# Remodelling an antibody Fv against Helicobacter pylori ClpS

The Fv covers a mixed surface on ClpS, the ATP-dependent Clp protease adapter protein of Helicobacter pylori: strands with hydrophobic side chains among charged ones, a largely basic helical face, and neighbouring loops.

Target sequence: MKMYNIPTPTMAQVIMVDDPITTTEFVISALRDFFDKSLEEAKALTSSIHRDGEGVCGVYPYDIARHRAAWVRDKAKALEFPLKLLVEEIK

Starting Fv: VH: QVQLVQSGAEVKKPGASVKVSCKAFGYTFTGNYIHWVRQAPGQGLEWVGWINPNKGNARYAQKFQGRVTMTRDTSISTAYMELSRLRSDDTAVYYCARAGWLSIDQLISWGQGTMVTVSS VL: DIQMTQSPSSVSASVGDRVTIACQASQYVDDEINWYQQRPGKAPQLLIYKSSTLHSGVPSRFSGSGSGTDFTLTINSLQPEDFATYYCQQYYVFPMTFGGGTKLEIK

In silico complex, binder last:
């Protein structure tokens, strides 16, 4: 019988950065569609991002975090919004 | 018009700290992120971190995490970068730069640079 | 972090020449590349953003192209003030990273 060391997935947080151009409507939609937030959670987080300058959208395995952040960034870019998302490893 | 004026050159010993200032003129200081970028002699550019002058939140490149602190004083439109536990490979020109309105990642206005020399 | 590789590291050229500088990202960065010019003893200045859009006030002899991983900066009809070091910078994946630079020298 062989025993394998299965690599532990690196977890990452997705951080959304506030900006003066991206609309509240877009942010709420993105949080619901790509970060699995309820409408009330999305509204609260949107207010928090504006208040604090940034906020955590979710925590995922690194590759998933990158993928979700990239989808939101691509959507924002198509609408000419400068929305920035960061993917930061949790150690 | 837009101008970022940095504090003067510093000579430090290993283990010391340095605090570089960056005073903004010609725009609303709180309206744009301030970045810090360094350049060792004869070398390329290296991003150190950014600060949101309005909210005061900052983020740093991983290699500086735990050694760098970025702050600001909005009453005098001035950003600061403090780097502690200095070592010889921290010798560099340190630039502050203002982000653009269209993207936090466009460095549209740069200070003149501050030479920090770390030698024993 | 994404590594940005510039080539050549230096190039000698004459006034009036056409010069092309390459920048390659270690992974996909879409079109999210900026280019900076740094004259000797000066701070960098933004030339191009989003791979190909000239920053305000930049002469039309500068142009940029590319997407994905391969990018170029082209300077048509070099002027004396163009002799400088040029840096590409990606901002697709945090943190932003710069290329090692290409020094353009007068022949």
């Amino acid at each position: 019988m062989k025993m394998y060391n299965i690599p532990t997935p690196t977890m990452a947080q997705v951080i959304m950065v506030d900006d003066p151009i991206t609309t509240t409507e877009f942010v709420i939609s993105a949080l619901r569609d790509f970060f699995d937030k309820s409408l009330e959670e999305a509204k609260a987080l949107t207010s928090s991002i504006h208040r604090d300058g940034e906020g955590v959208c979710g925590v995922y395995p690194y590759d998933i975090a990158r993928h979700r952040a990239a989808w939101v960034r691509d959507k924002a870019k198509a609408l000419e919004f400068p929305l920035k998302l960061l993917v930061e490893e949790i150690k | 018009q837009v101008q970022l004026v940095q504090s003067g050159a510093e000579v430090k010993k290993p283990g010391a700290s340095v605090k570089v200032s960056c005073k903004a003129f010609g725009y609303t200081f709180t309206g744009n992120y301030i970045h810090w970028v360094r350049q060792a002699p004869g070398q390329g550019l290296e991003w150190v971190g950014w600060i949101n002058p309005n909210k005061g939140n900052a983020r740093y490149a991983q290699k500086f995490q735990g050694r760098v602190t970025m702050t600001r004083d909005t009453s005098i439109s001035t950003a600061y970068m403090e780097l502690s536990r200095l070592r010889s490979d921290d010798t560099a020109v340190y630039y502050c730069a203002r982000a653009g309105w269209l993207s936090i990642d466009q460095l549209i206005s740069w200070g003149q640079g501050t030479m920090v020399t770390v030698s024993s | 972090d994404i590594q940005m590789t510039q080539s050549p590291s230096s190039v000698s050229a004459s006034v009036g020449d056409r010069v092309t500088i390459a920048c390659q990202a270690s992974q996909y960065v879409d079109d999210e590349i900026n280019w900076y010019q740094q004259r000797p003893g000066k701070a960098p200045q933004l030339l191009i953003y989003k791979s190909s859009t000239l920053h305000s006030g930049v002469p039309s002899r500068f142009s940029g192209s590319g997407s994905g991983t391969d990018f170029t900066l082209t300077i048509n009809s070099l002027q004396p003030e163009d002799f400088a070091t040029y840096y590409c910078q990606q901002y697709y994946v945090f943190p932003m990273t710069f290329g090692g630079g290409t020094k353009l020298e007068i022949k």

Structures and effects on binding alike are computed, and none has been measured. Numbering is sequential along each chain; binder residues carry VH or VL, and unprefixed residues belong to ClpS. Each mutant is built on the incumbent, the best design so far, and its substitutions carry forward only if it takes over.

## Mutant 1

In VH W101R/VH L102T/VL F94L, the outgoing CDR-H3 residues graze I21 and P82, respectively, and the CDR-L3 phenylalanine rests on L86. Predicted affinity improves, making this the incumbent.

VL L94 lies against L86 and E88 and forms a backbone hydrogen bond with V87. The new VH residues touch little, and VL E32 loses its salt bridges. Leucine may let the loop settle against the strand, though its contribution is not isolated.

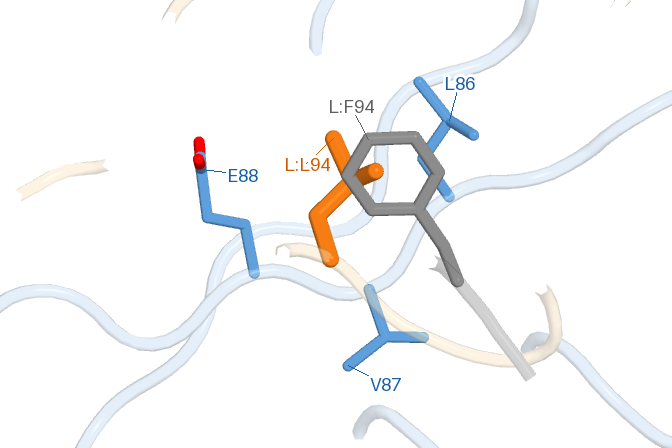
VL F94L beside L86, V87 and E88, with the old side chain gray, the new orange and target residues blue. Here and below, any dashes link polar atoms that lie close in one sampled model; a bond that most other predictions lack is treated as absent in the text.

## Mutant 2

VH D105S/VL E32D/VL Y91F surrounds K84, which the aspartate salt-bridges, the glutamate brushes and the tyrosine hydrogen-bonds through its backbone. The change increases modelled affinity and is kept.

VL D32 takes over the salt bridge, VH S105 hydrogen-bonds to K84, and VL F91 adds packing against L86. Together they plausibly keep the lysine satisfied while covering more hydrophobic surface.

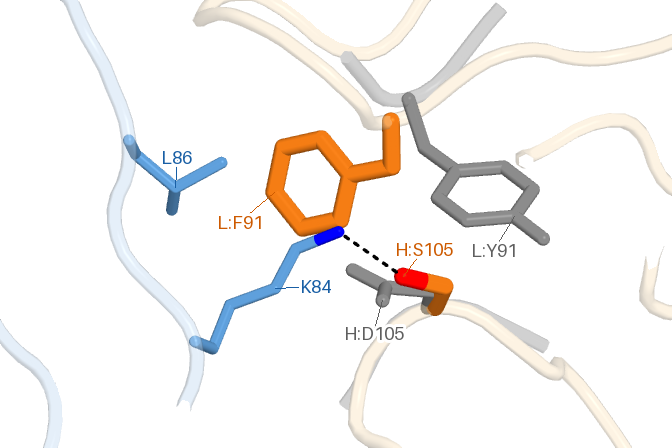
VL Y91F and VH D105S with K84 and L86.

## Mutant 3

VH I104P/VL V29L replaces an isoleucine lying against V17 and K84 and a valine with no lasting target contact. If tested, it should come out level with the incumbent.

Proline keeps only K84, but VH Y33 picks up V17, perhaps compensating.

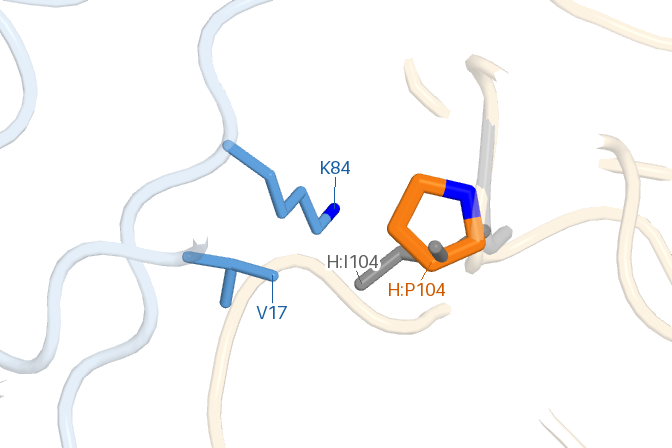
VH I104P with V17 and K84.

## Mutant 4

VH I104P/VL S51A removes the same isoleucine, now with a noncontacting CDR-L2 serine. Predicted binding is probably weaker than the incumbent's.

V17 again passes to VH Y33, but VH S105 also loses its K84 hydrogen bond. Whether that explains the difference is uncertain.

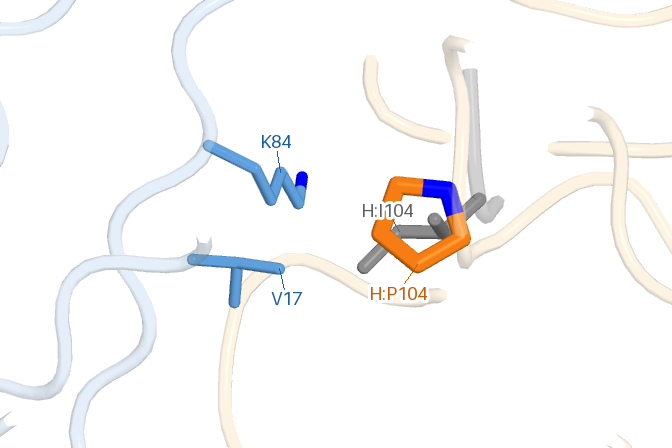
VH I104P beside V17 and K84.

## Mutant 5

VH R59H/VH S105W/VL F91M changes the CDR-H2 arginine that touches I15 and salt-bridges E54 and E88, plus the serine on K84 and the phenylalanine on L86. The prediction is no change from the incumbent.

Histidine hydrogen-bonds to E88, tryptophan leans on K84, and methionine preserves the phenylalanine's contacts. These may offset the lost salt bridges.

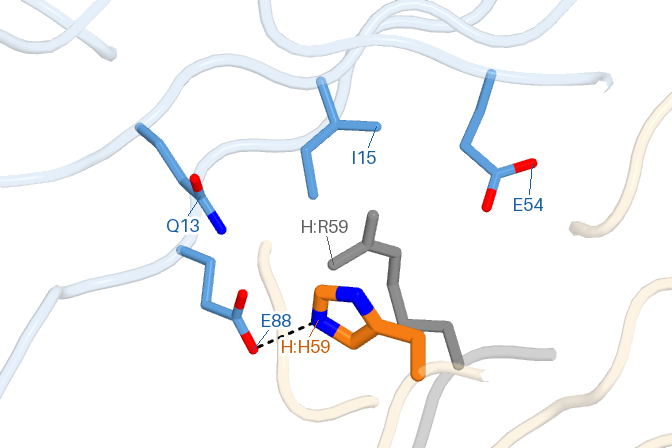
VH R59H with I15, E54 and E88.

## Mutant 6

VH Y33F/VH I104P/VL L94F alters a CDR-H1 tyrosine skimming V17 and G53, the isoleucine on V17 and K84, and the leucine on L86 and E88. It is expected to weaken binding greatly.

No reliable binding pose emerges, so contacts cannot explain the loss.

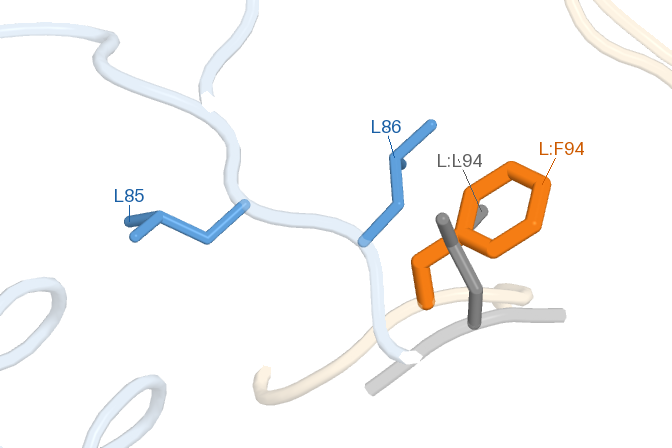
VL L94F near L85 and L86, with the old binder superposed on the new pose.

## Mutant 7

VH R59Q/VL D32Q/VL F91D replaces the arginine pairing with E54 and E88, the aspartate pairing with K84, and the ring on L86. Computed affinity is sharply reduced.

VH Q59 only grazes Q13 and E88. K84 hydrogen-bonds to VL Q32 and salt-bridges VL D91, so the likelier costs are the abandoned glutamates and a charge replacing hydrophobic cover on L86.

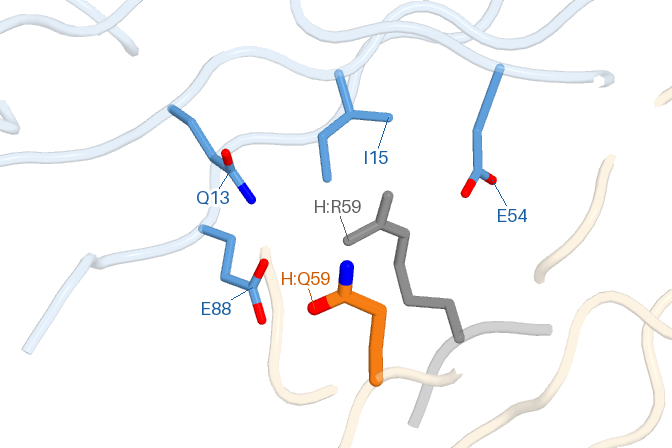
VH R59Q with Q13, I15, E54 and E88.

## Mutant 8

VL D30G/VL F91M/VL L94F changes the CDR-L1 aspartate that salt-bridges K77 close to D74, along with CDR-L3 residues covering L86. The combination greatly decreases predicted affinity.

Glycine makes no lasting contact, methionine loses the backbone bond to K84, and phenylalanine keeps V87 and E88 but leaves L86. Since methionine is tolerated in mutant 5, suspicion falls more on the other substitutions.

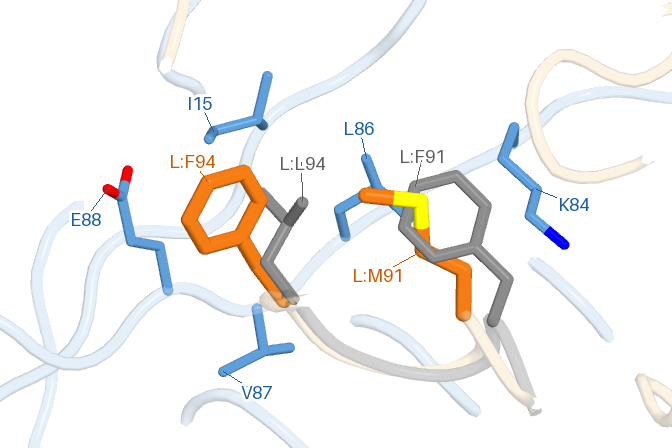
VL L94F and VL F91M with K84, L86, V87 and E88.

## Mutant 9

VH G31D/VH Y33F/VL D30S replaces a noncontacting glycine, the tyrosine near V17 and G53, and the aspartate on K77. In a test, it should fall behind the incumbent.

VH F33 meets G53, while neither other new residue engages ClpS. Losing the charge facing K77 may contribute, as may VL F91 slipping off L86.

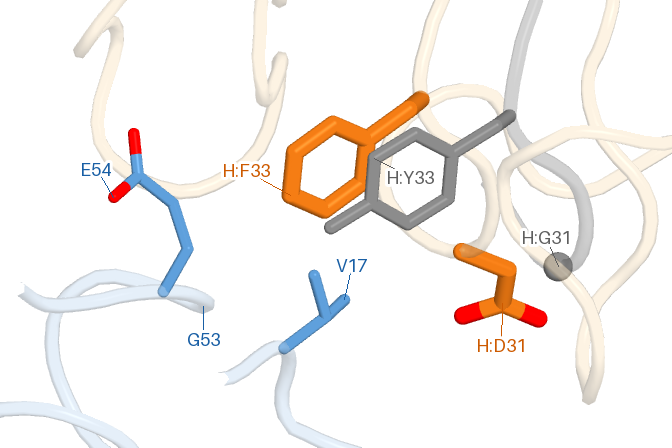
VH Y33F and VH G31D with V17, G53 and E54.

## Mutant 10

In VH T102L/VH I104P/VL D30G, the outgoing threonine touches P82, the isoleucine V17 and K84, and the aspartate K77. Modelled binding looks far weaker than the incumbent's.

Leucine shifts to P20, proline retains only V17, glycine offers K77 nothing, and VH S105 releases K84. Loosening the hold on K77 and K84 together is a plausible cause.

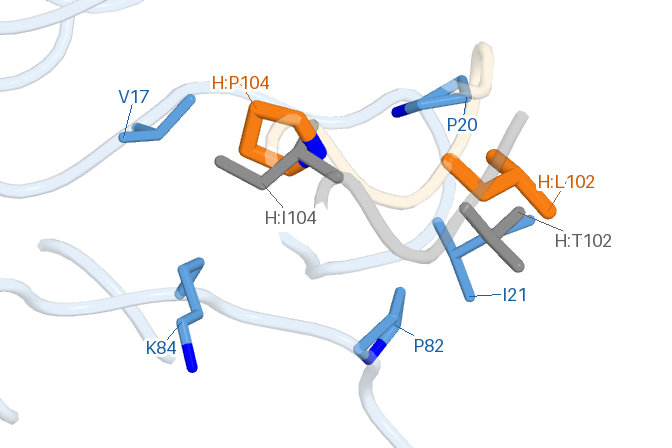
VH T102L and VH I104P with V17, P20, P82 and K84.

## Mutant 11

VH G100P/VL M96A changes residues in CDR-H3 and CDR-L3 that make no persistent target contact. The prediction is an improvement, and this becomes the incumbent.

Neither new residue engages ClpS, but VH R101 now salt-bridges D18 and lies against P20, while VH S105 lets go of K84. The benefit is presumably indirect: proline may restrain its loop, or alanine may ease packing within the Fv.

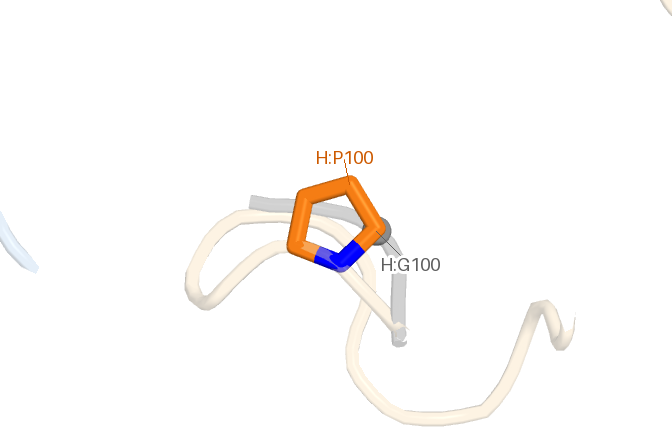
VH G100P, with no target residue near enough to draw.

## Mutant 12

VH R101F/VL Y92D/VL V93M replaces that arginine on D18 and P20, a tyrosine on R73 and a valine on V87. It is expected to leave binding as is.

Aspartate salt-bridges R73 and K84, and methionine extends to Y62 and R66, but phenylalanine only skims the D18 loop and VH N57 loses its E54 hydrogen bond. Gains and losses may cancel.

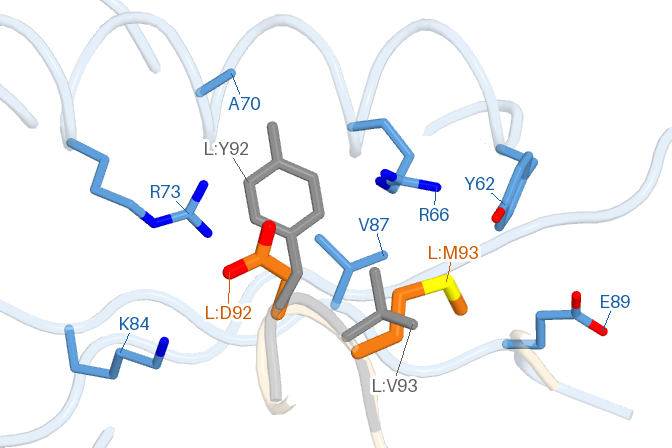
VL Y92D and VL V93M with Y62, R66, R73, K84 and V87.

## Mutant 13

VH R101V/VL Y28Q changes the same arginine and a tyrosine whose backbone hydrogen-bonds to R66. Predicted affinity is unchanged.

Valine keeps P20, and glutamine keeps the backbone bond, which needs no particular side chain. The D18 salt bridge goes, as does that between VL D30 and K77, so neither seems indispensable; new CDR-H2 contacts with H50 and G53 may compensate.

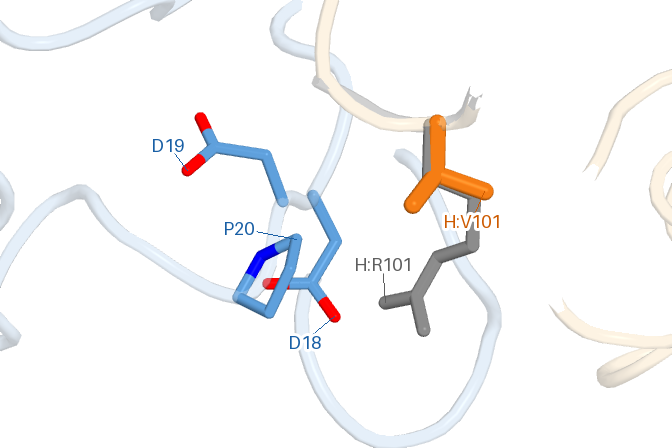
VH R101V with D18, D19 and P20.

## Mutant 14

VH R101V/VL K50D again replaces the arginine on D18 and P20, together with a lysine close to the like-charged K77. This does not alter computed affinity.

Valine holds P20, but aspartate finds no stable partner. Any relief of repulsion appears small or offset elsewhere.

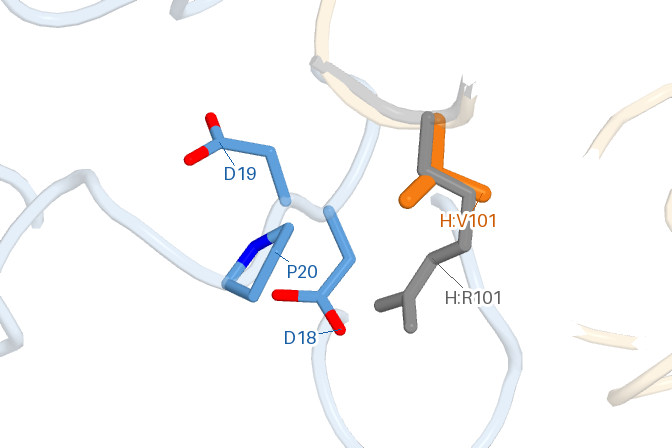
VH R101V beside D18, D19 and P20.

## Mutant 15

VH R101L/VL L94V changes that arginine and the leucine on L86 and E88. If tested, it should finish slightly behind the incumbent.

VH L101 keeps P20, and VL V94 retains its predecessor's contacts. As losing the arginine is tolerated elsewhere, the shorter valine may simply fit less snugly.

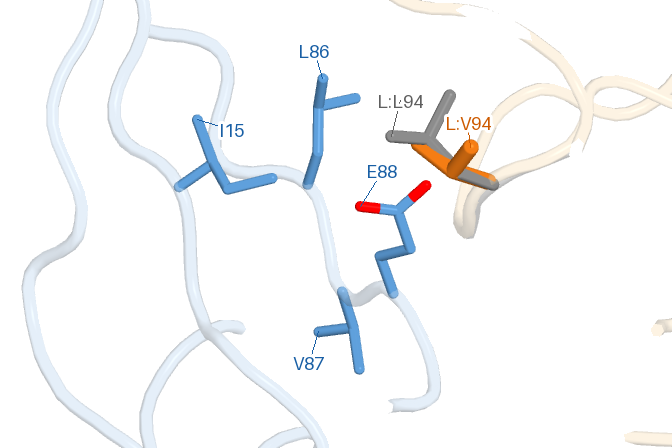
VL L94V with I15, L86, V87 and E88.

## Mutant 16

VH T102L/VL L94F restores starting residues in place of the threonine now on P20 and I21 and the leucine on L86 and E88. Predicted binding strength is lower than the incumbent's.

Both preserve those contacts, and VH L102 adds P82. However, VH W50 leaves V17, VH Q62 loses its bond to E89, and VH R101 loses D18, suggesting that extra bulk shifts the wider interface.

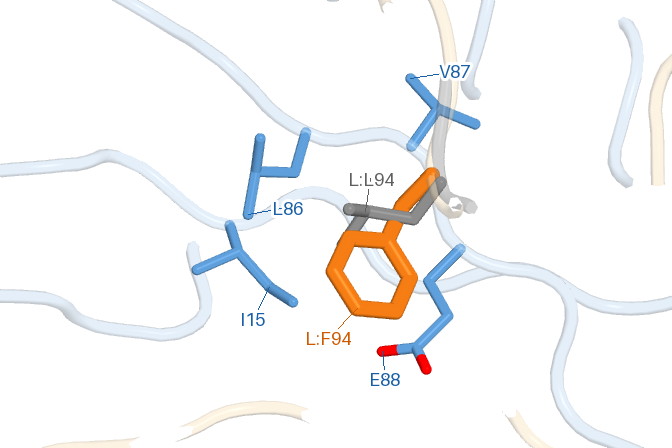
VL L94F with I15, L86, V87 and E88.

## Mutant 17

VH R59Y/VL Y28N replaces the arginine spanning I15, E54 and E88 and the tyrosine bonded through its backbone to R66. It is expected to weaken binding.

Asparagine preserves the backbone bond, but VH Y59 keeps only I15. Although VH Y33 now hydrogen-bonds to E54, that apparently cannot make up for the arginine's polar contacts.

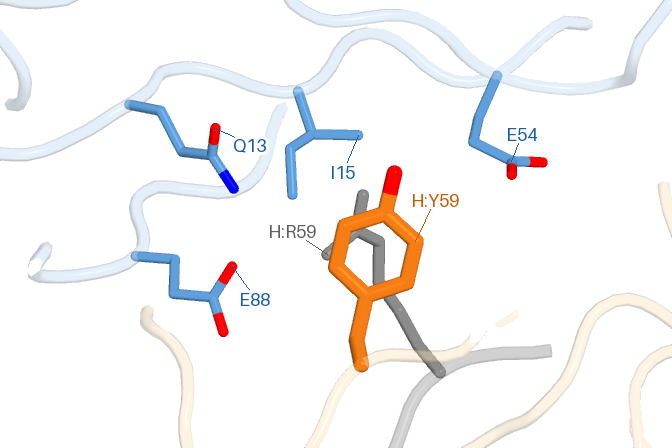
VH R59Y with I15, E54 and E88.

## What ClpS wants from a binder

The best design is mutant 11, predicted to bind far better than the start. It carries VH G100P/W101R/L102T/D105S and VL E32D/Y91F/F94L/M96A.

Final Fv: VH: QVQLVQSGAEVKKPGASVKVSCKAFGYTFTGNYIHWVRQAPGQGLEWVGWINPNKGNARYAQKFQGRVTMTRDTSISTAYMELSRLRSDDTAVYYCARAPRTSISQLISWGQGTMVTVSS VL: DIQMTQSPSSVSASVGDRVTIACQASQYVDDDINWYQQRPGKAPQLLIYKSSTLHSGVPSRFSGSGSGTDFTLTINSLQPEDFATYYCQQFYVLPATFGGGTKLEIK

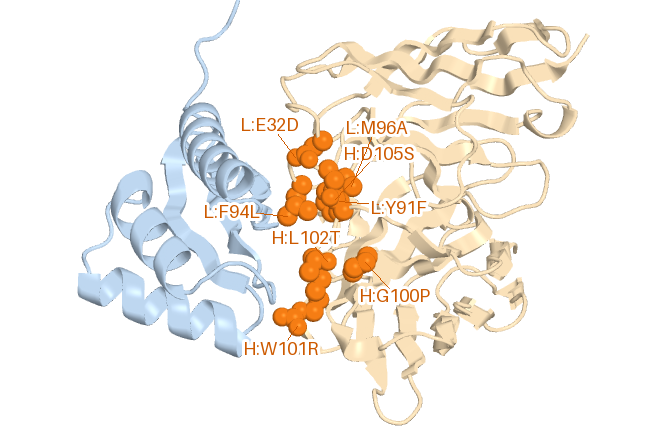
The final complex, with ClpS pale blue, the Fv pale orange and side chains that differ from the start as orange spheres.

The predictions favor hydrophobic cover over V17 and L86, supplied by VH W50, VH I104, VL F91 and VL L94, with the latter pair also making backbone hydrogen bonds to K84 and V87. At VL 94, leucine appears to fit better than phenylalanine or, by a small margin, valine.

Around this centre they favor complementary charge: VL D32 for K84, VL D30 and VL D31 for K77, and VH R59 for E54 and E88, though histidine is tolerated there in one combination. In CDR-H3, VH P100 and VH T102 belong to the preferred background, while VH 101 accepts varied side chains.

The predictions argue against glycine or serine at VL 30, aspartate at VL 91, phenylalanine at VL 94, and glutamine or tyrosine at VH 59; proline at VH 104 is neutral at best. Each of these preferences is inferred from substitutions made in combination.